Scientist: Which surface does the binder cover? The target is a bacterial plasmid stabilization system protein: MVIKYKPKFERELKTIFDFIAKDSLSRAREFRNELIAKIERTAQTPLICRKSINFDDESIRDLIFKSYVIPYAIENGAIYVLGIYKANEWQA

The starting nanobody, numbered sequentially along its chain, is: QVQLVESGGGLVQPGGRLRLSCAASGFTFSSSIMQWYRQSPGTERELVAAINDDGDLTDYGDSVKGRFTISRDNAKTTVYLEMNSLKPEDTATYYCSAELLVGDYWGRGTQVTVSS

Folding the sequences together gives this model.
Amino acid sequence: MVIKYKPKFERELKTIFDFIAKDSLSRAREFRNELIAKIERTAQTPLICRKSINFDDESIRDLIFKSYVIPYAIENGAIYVLGIYKANEWQA
Amino acid sequence: QVQLVESGGGLVQPGGRLRLSCAASGFTFSSSIMQWYRQSPGTERELVAAINDDGDLTDYGDSVKGRFTISRDNAKTTVYLEMNSLKPEDTATYYCSAELLVGDYWGRGTQVTVSS
């Protein structure tokens, strides 16, 4: 399935990347590479993830990666990666 | 078409200096993480240095830390490797690499030989 990254996702990922990179550029690169690999695997079975908590639409799903939520939409044979945000962090 | 063209390699004596350049085209250079890798015959490629898109964050392989400096000029779409205090163990083919959100690109490499 074709994967399309929305600009919102790209901007949000860059913010997270830059935050990690202040501590270690290597870890930031690892984080991004692992995330992209997981999105690519998800594109193989796009309905395997949970229905999005913020959308009432069967075609919108949440991918969970570490402490982050990545909402994506399934439409017209493509996956649209919509954003990335930190899960509620005080849920220790 | 993505192109990465390394230059500045050569033969140098131990303790010498070289500056490598990598001219880039065909992609959004200012959005890339740029890297230098090296490989000697019979070994795997190893990371030498990496630099983020803005040029303010870097990382180095342990064997070159303190001797090598990576830098970039986004206006000239060029990444550099300043190599000081060169050792015979630094002899390798040096490759420029560009890492984007999707896709990794590689140059052809330039030979650096450190020998008496």
């Amino acid at each position: 399935m074709v994967i399309k990254y929305k600009p919102k996702f790209e901007r949000e990922l860059k913010t997270i990347f830059d935050f990690i990179a202040k501590d270690s550029l290597s870890r930031a690169r690892e984080f991004r590479n692992e995330l992209i690999a997981k999105i690519e695997r998800t594109a193989q079975t796009p309905l395997i993830c949970r229905k999005s908590i913020n959308f009432d639409d069967e075609s919108i799903r949440d991918l969970i990666f570490k402490s982050y939520v990545i909402p994506y939409a399934i439409e017209n044979g493509a996956i649209y990666v919509l954003g990335i945000y930190k899960a509620n962090e005080w849920q220790a | 078409q993505v192109q990465l063209v390394e230059s500045g390699g050569g033969l140098v004596q131990p303790g010498g200096r070289l500056r490598l350049s990598c001219a880039a085209s065909g992609f959004t250079f200012s959005s890339s993480i740029m890297q230098w890798y090296r490989q000697s015959p019979g070994t795997e490629r190893e990371l030498v240095a990496a630099i983020n898109d803005d040029g303010d964050l870097t990382d180095y392989g342990d064997s070159v830390k303190g001797r090598f400096t990576i830098s970039r000029d986004n206006a000239k779409t060029t990444v550099y490797l300043e190599m000081n205090s060169l050792k015979p163990e630094d002899t390798a083919t040096y490759y420029c690499s560009a890492e984007l959100l999707v896709g990794d690109y590689w140059g052809r490499g330039t030979q650096v030989t450190v020998s008496s």

Colleague: A mostly helical face, where target Phe17 and Leu25 lie among the positively charged Lys14, Arg29 and Arg32. Every structure and binding effect here is computed, not measured.

Scientist: The first variant has I33S and L101N. Binder Ile33, in CDR1, rests on target Phe17 and Arg29; Leu101, in CDR3, meets target Tyr5, Glu10, Arg32 and Ile36.

Colleague: The pair is predicted to impair binding severely, leaving no reliable pose. Polar replacements probably sacrifice hydrophobic packing.

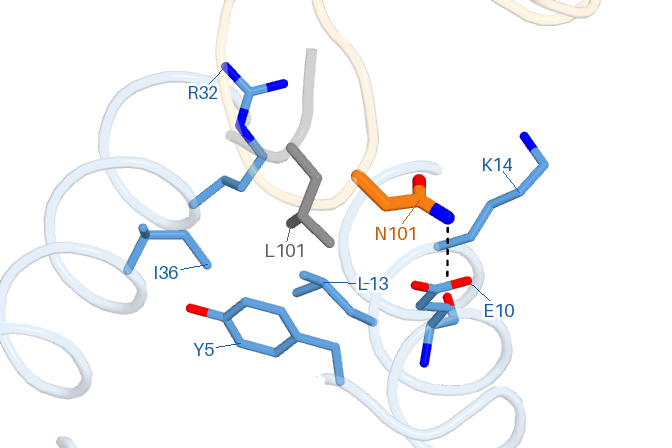
L101N near target Tyr5, Glu10, Arg32 and Ile36, with the old side chain gray, the new orange and target residues blue. In every panel, a dashed line is a polar contact in that particular model; a bond that most other predictions lack is treated as absent in the text.

Scientist: What about I51T and D53T in CDR2? Binder Ile51 grazes target Leu25, and Asp53 forms a salt bridge with target Lys14.

Colleague: Again, these are predicted to impair binding greatly. Placement becomes uncertain, perhaps because threonine cannot supply that bridge.

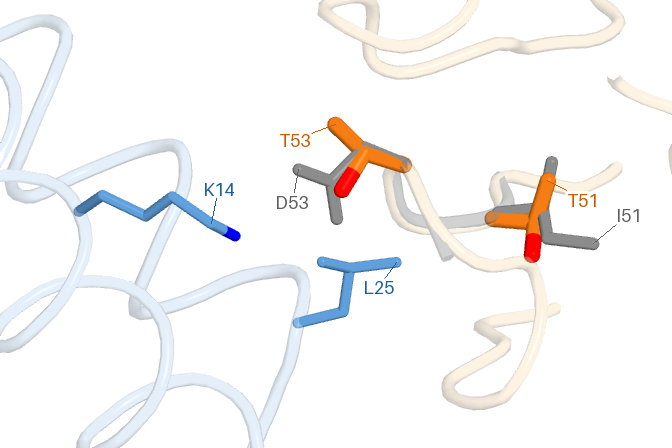
D53T and I51T overlaid on the earlier pose, with target Lys14 and Leu25.

Scientist: And I33V with G103T? Binder Ile33 touches target Phe17 and Arg29, while Gly103 has no lasting contact.

Colleague: This is predicted to improve binding and becomes the baseline. Binder Val33 keeps target Phe17, and Thr103's backbone hydrogen-bonds to target Arg32. Binder Leu47 and Ala50 now reach target Arg29, Asn52 reaches target Leu25, and Leu101 leaves target Tyr5 and Glu10. The binder seems to resettle, through either swap or both.

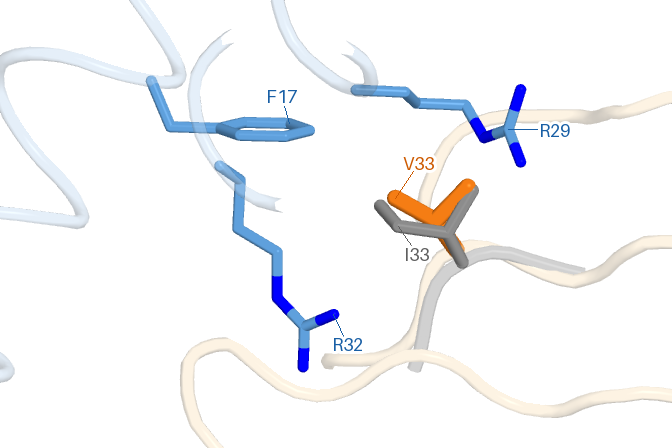
I33V with target Phe17, Arg29 and Arg32.

Scientist: A50W and N52L change those CDR2 contacts with target Arg29 and Leu25.

Colleague: They are predicted to impair binding sharply. No convincing pose emerges; tryptophan may not fit where alanine did.

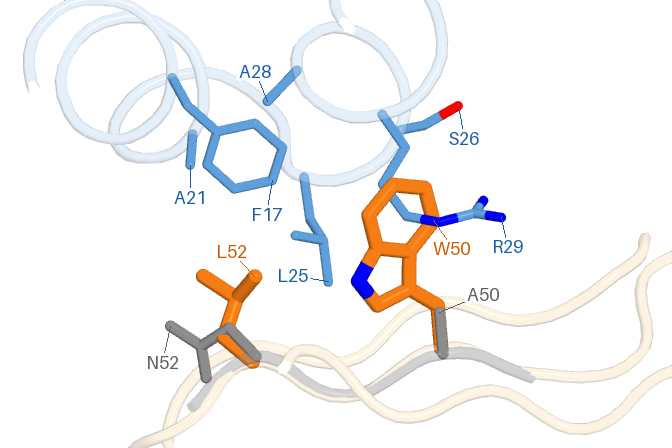
A50W and N52L overlaid on the earlier pose, near target Leu25 and Arg29.

Scientist: L57V with V102W? Binder Leu57 lies against target Ala21 and Leu25, and Val102 against target Tyr5, Phe9, Glu10 and Ile36.

Colleague: Together they are predicted to impair binding heavily. The complex is uncertain, but valine may reach too little and tryptophan crowd its site.

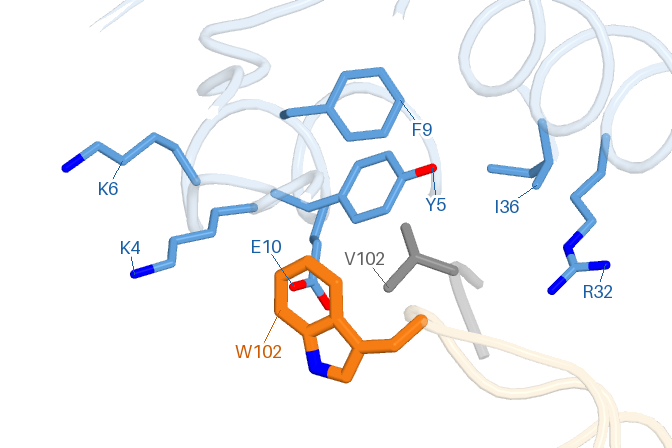
V102W overlaid on the earlier pose, among target Tyr5, Phe9, Glu10 and Ile36.

Scientist: L57A changes the same leucine, alongside L100I, where the binder only brushes target Arg32.

Colleague: That is predicted to impair binding. Binder Ala57 hardly reaches target Ala21 and Leu25, Ile100 has no stable contact, and Thr103 loses its hydrogen bond. Thinner packing probably contributes.

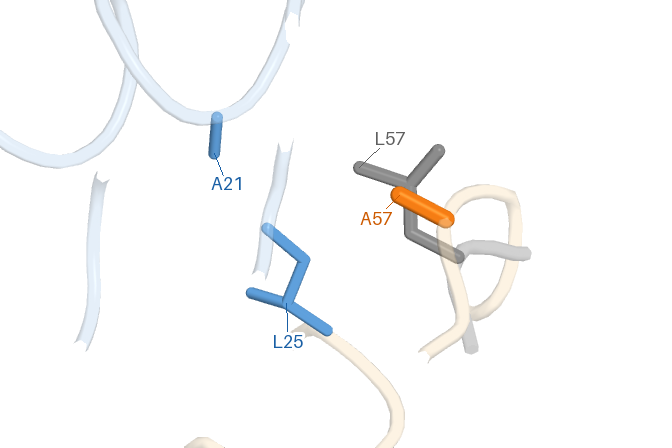
L57A beside target Ala21 and Leu25.

Scientist: How about I51L and D59L? Binder Ile51 skims target Leu25, and Asp59, also in CDR2, touches target Ser26.

Colleague: These too are predicted to impair binding. Binder Leu59 keeps target Ser26, but Leu51 has no steady partner, and binder Glu99 loses its salt bridge to target Arg32. Removing negative charge near this positive face may cost something.

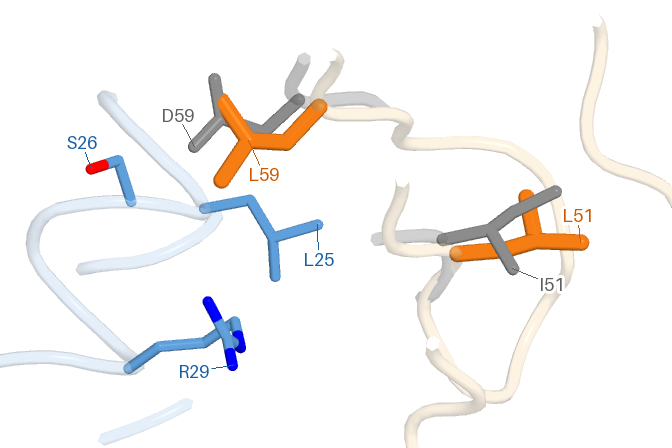
D59L and I51L with target Leu25, Ser26 and Arg29.

Scientist: Q35W with L57I? Binder Gln35, in CDR1, hydrogen-bonds to target Arg29; Leu57 covers target Ala21 and Leu25.

Colleague: Predicted binding is essentially unchanged, so the baseline stays. Binder Trp35 spreads over target Leu25, Ser26 and Arg29, Ser97 now hydrogen-bonds to that arginine, and Ile57 keeps only target Leu25. Gains and losses apparently cancel.

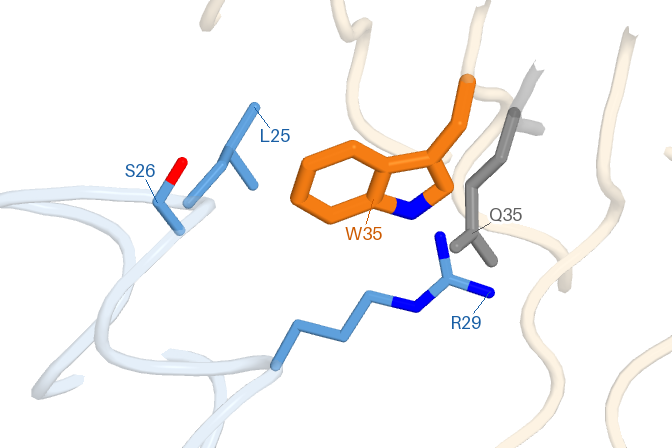
Q35W against target Leu25, Ser26 and Arg29.

Scientist: Suppose L57I comes instead with L100D, at the binder leucine skirting target Arg32.

Colleague: Then it is predicted to impair binding drastically, with no dependable pose. Since L57I was tolerated alongside Q35W, suspicion falls on L100D, though its slight contact offers no explanation.

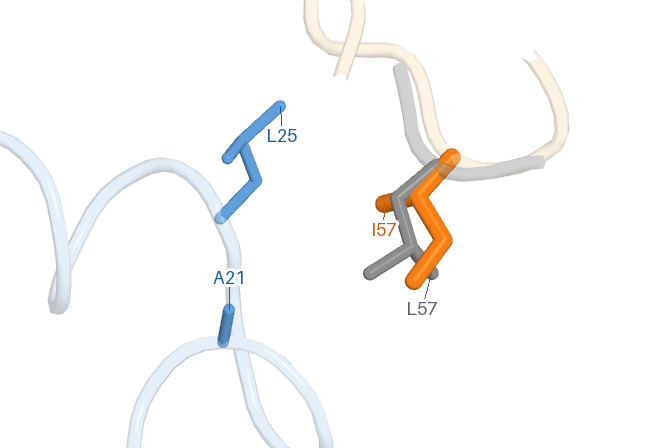
L57I overlaid on the earlier pose, beside target Ala21 and Leu25.

Scientist: V33L and D53N? Binder Val33 contacts target Phe17, and Asp53 pairs with target Lys14.

Colleague: The combination is predicted to impair binding greatly. Binder Leu33 adds target Leu25 and Arg29, but Asn53 loses the salt bridge and Thr103 its hydrogen bond. Extra packing apparently cannot compensate.

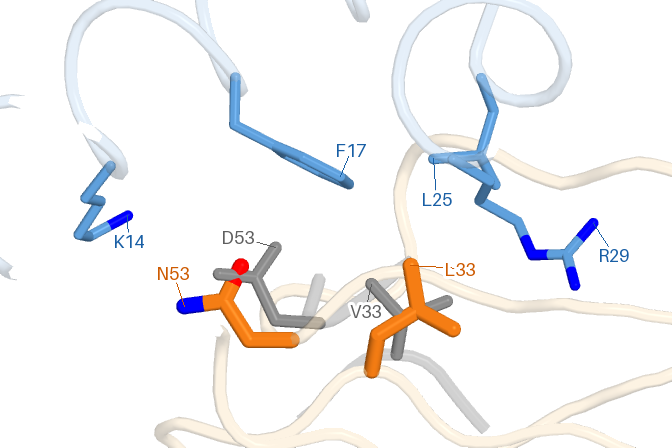
V33L and D53N with target Lys14, Phe17, Leu25 and Arg29.

Scientist: Take D59I and L101R. Binder Asp59 meets target Ser26; Leu101 nestles against target Leu13, Lys14 and Phe17, its backbone hydrogen-bonded to target Arg32.

Colleague: These are predicted to impair binding severely. Docking is unreliable, plausibly because arginine brings positive charge to a greasy patch flanked by positive residues.

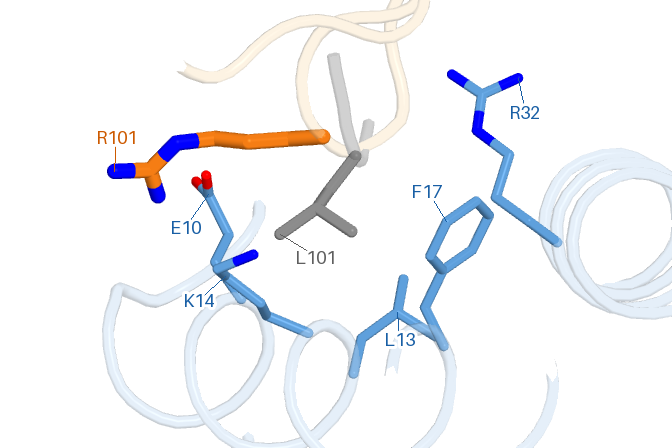
L101R overlaid on the earlier pose, near target Leu13, Lys14, Phe17 and Arg32.

Scientist: N52D with L100Y? Binder Asn52 leans on target Leu25, and Leu100 grazes target Arg32.

Colleague: Both together are predicted to impair binding. Those contacts persist, but binder Leu101 trades target Leu13 and Lys14 for Glu10, which may seat it less well.

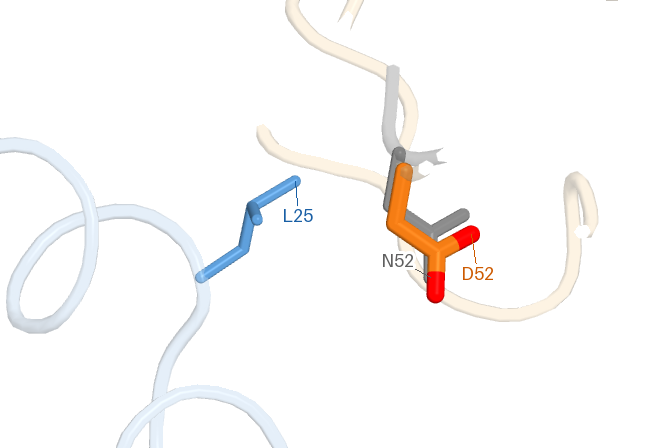
N52D beside target Leu25.

Scientist: What of L57T and D59S, where the binder covers target Ala21, Leu25 and Ser26?

Colleague: They are predicted to impair binding strongly, and the pose is unresolved. Giving up both hydrophobic surface and negative charge could explain it.

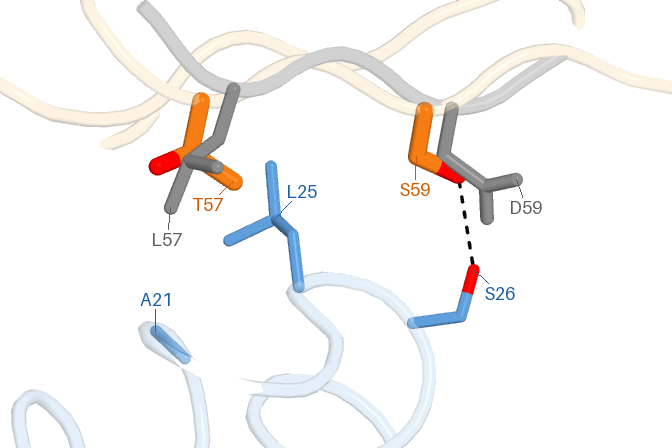
L57T and D59S with target Ala21, Leu25 and Ser26.

Scientist: S32A and E99N? Binder Ser32, in CDR1, has no consistent contact; Glu99, in CDR3, forms a salt bridge with target Arg32.

Colleague: The variant is predicted to improve binding and becomes the baseline. Binder Ala32 has no steady partner, and Asn99 lies against target Arg32 without the bridge. Binder Thr103 loses its hydrogen bond, but Asp59 gains target Leu25 and a salt bridge to target Arg29. That rearrangement may explain the gain, though neither swap can be credited alone.

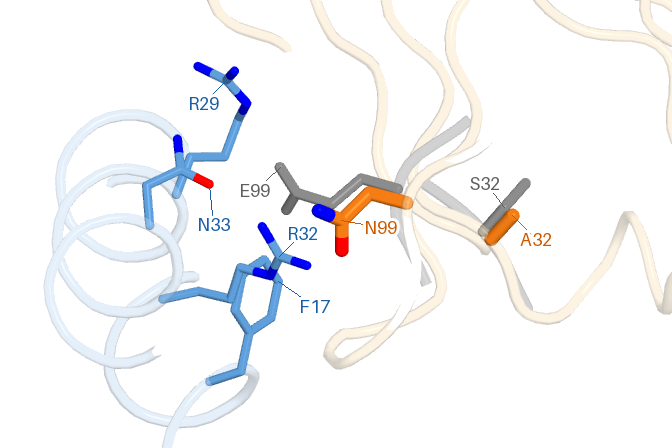
E99N and S32A with target Phe17, Arg29 and Arg32.

Scientist: Now Q35I and N99D, replacing the binder's hydrogen bond to target Arg29 and its packing against target Arg32?

Colleague: Predicted binding holds about level, and the baseline stands. Binder Ile35 touches target Arg29 and Asp99 bridges both arginines, but Asp59 loses its bridge. The charge pairing seems merely to move.

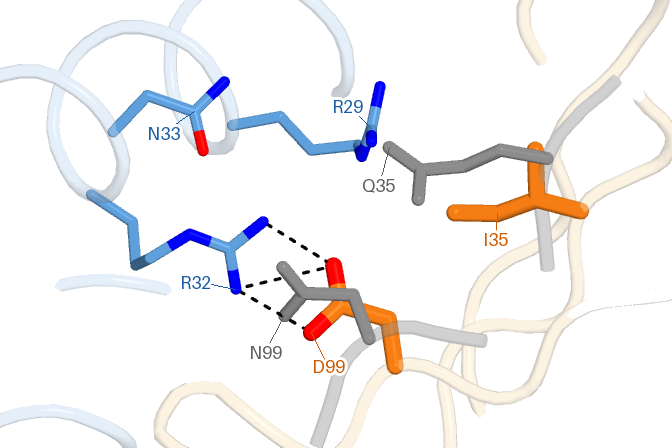
N99D and Q35I near target Arg29 and Arg32.

Scientist: L57M with L101E? These binder leucines cover target Ala21 and Leu25, and target Leu13, Lys14 and Phe17, respectively.

Colleague: That pairing is predicted to impair binding sharply, with no trustworthy pose. Like asparagine and arginine, glutamate probably suits the hydrophobic patch poorly.

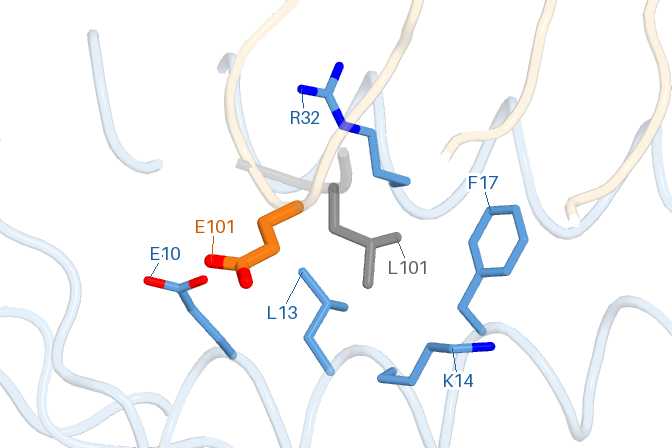
L101E overlaid on the earlier pose, near target Leu13, Lys14 and Phe17.

Scientist: N99F and T103D? Binder Asn99 rests on target Arg32, which Thr103 only brushes.

Colleague: They are predicted to impair binding heavily. No clear arrangement emerges; the ring may be too bulky, or the acid unwelcome.

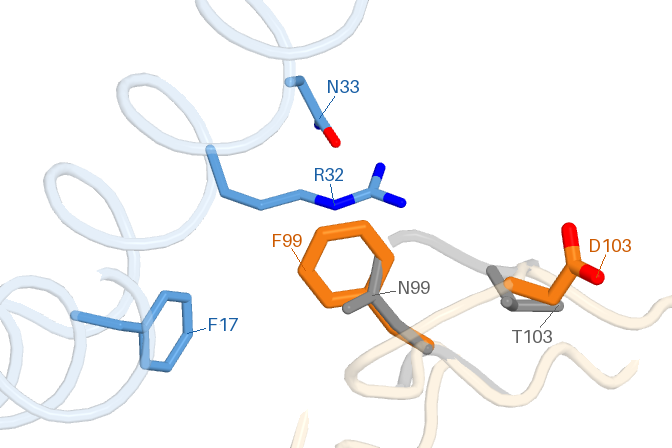
N99F and T103D overlaid on the earlier pose, near target Phe17 and Arg32.

Scientist: And D53E with T103E? Binder Asp53 bridges to target Lys14, and Thr103 skims target Arg32.

Colleague: Although position 53 stays negative, these are predicted to impair binding greatly. The pose is uncertain. The bridge may need aspartate's shorter reach, or position 103 may disfavor acids.

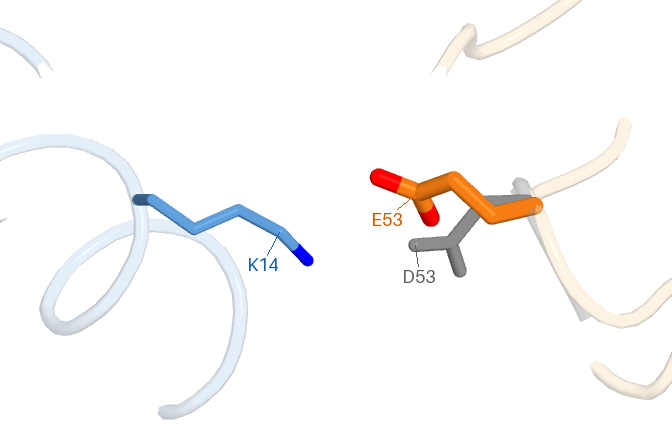
D53E overlaid on the earlier pose, beside target Lys14.

Scientist: Which design comes out best?

Colleague: The one carrying S32A, I33V, E99N and G103T, predicted to bind far better than the start: QVQLVESGGGLVQPGGRLRLSCAASGFTFSSAVMQWYRQSPGTERELVAAINDDGDLTDYGDSVKGRFTISRDNAKTTVYLEMNSLKPEDTATYYCSANLLVTDYWGRGTQVTVSS

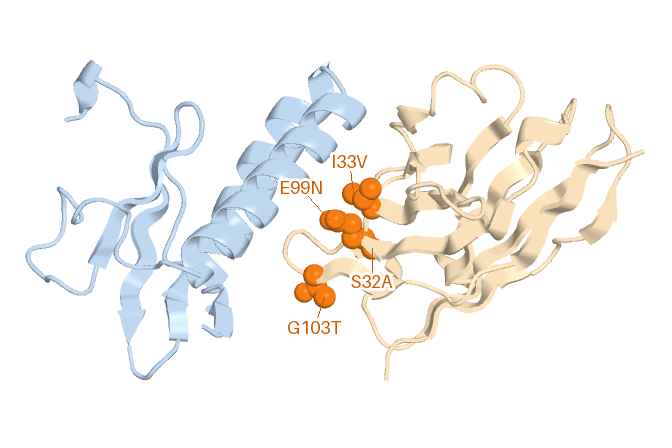
The final complex, with target pale blue, binder pale orange and changed side chains as orange spheres.

Scientist: So what does this target want?

Colleague: The predictions favor compact hydrophobic groups: binder Val33 on target Phe17, Leu57 on target Ala21 and Leu25, Leu101 on target Leu13, Lys14 and Phe17, and Val102 on target Tyr5, Phe9 and Glu10. They also favor well-placed acids, with binder Asp53, Asp59 and Asp104 meeting target Lys14, Arg29 and Arg32 respectively. Binder Gln35 and framework Tyr37 hydrogen-bond to target Arg29, though position 35 tolerates alternatives, and a short polar side chain suits position 99.

Because swaps came in pairs, the warnings are tentative: in the binder, avoid large rings at 50, 99 and 102, polar side chains at 101, acids at 100 and 103, shrinking Leu57, and replacing Asp53 or Asp59.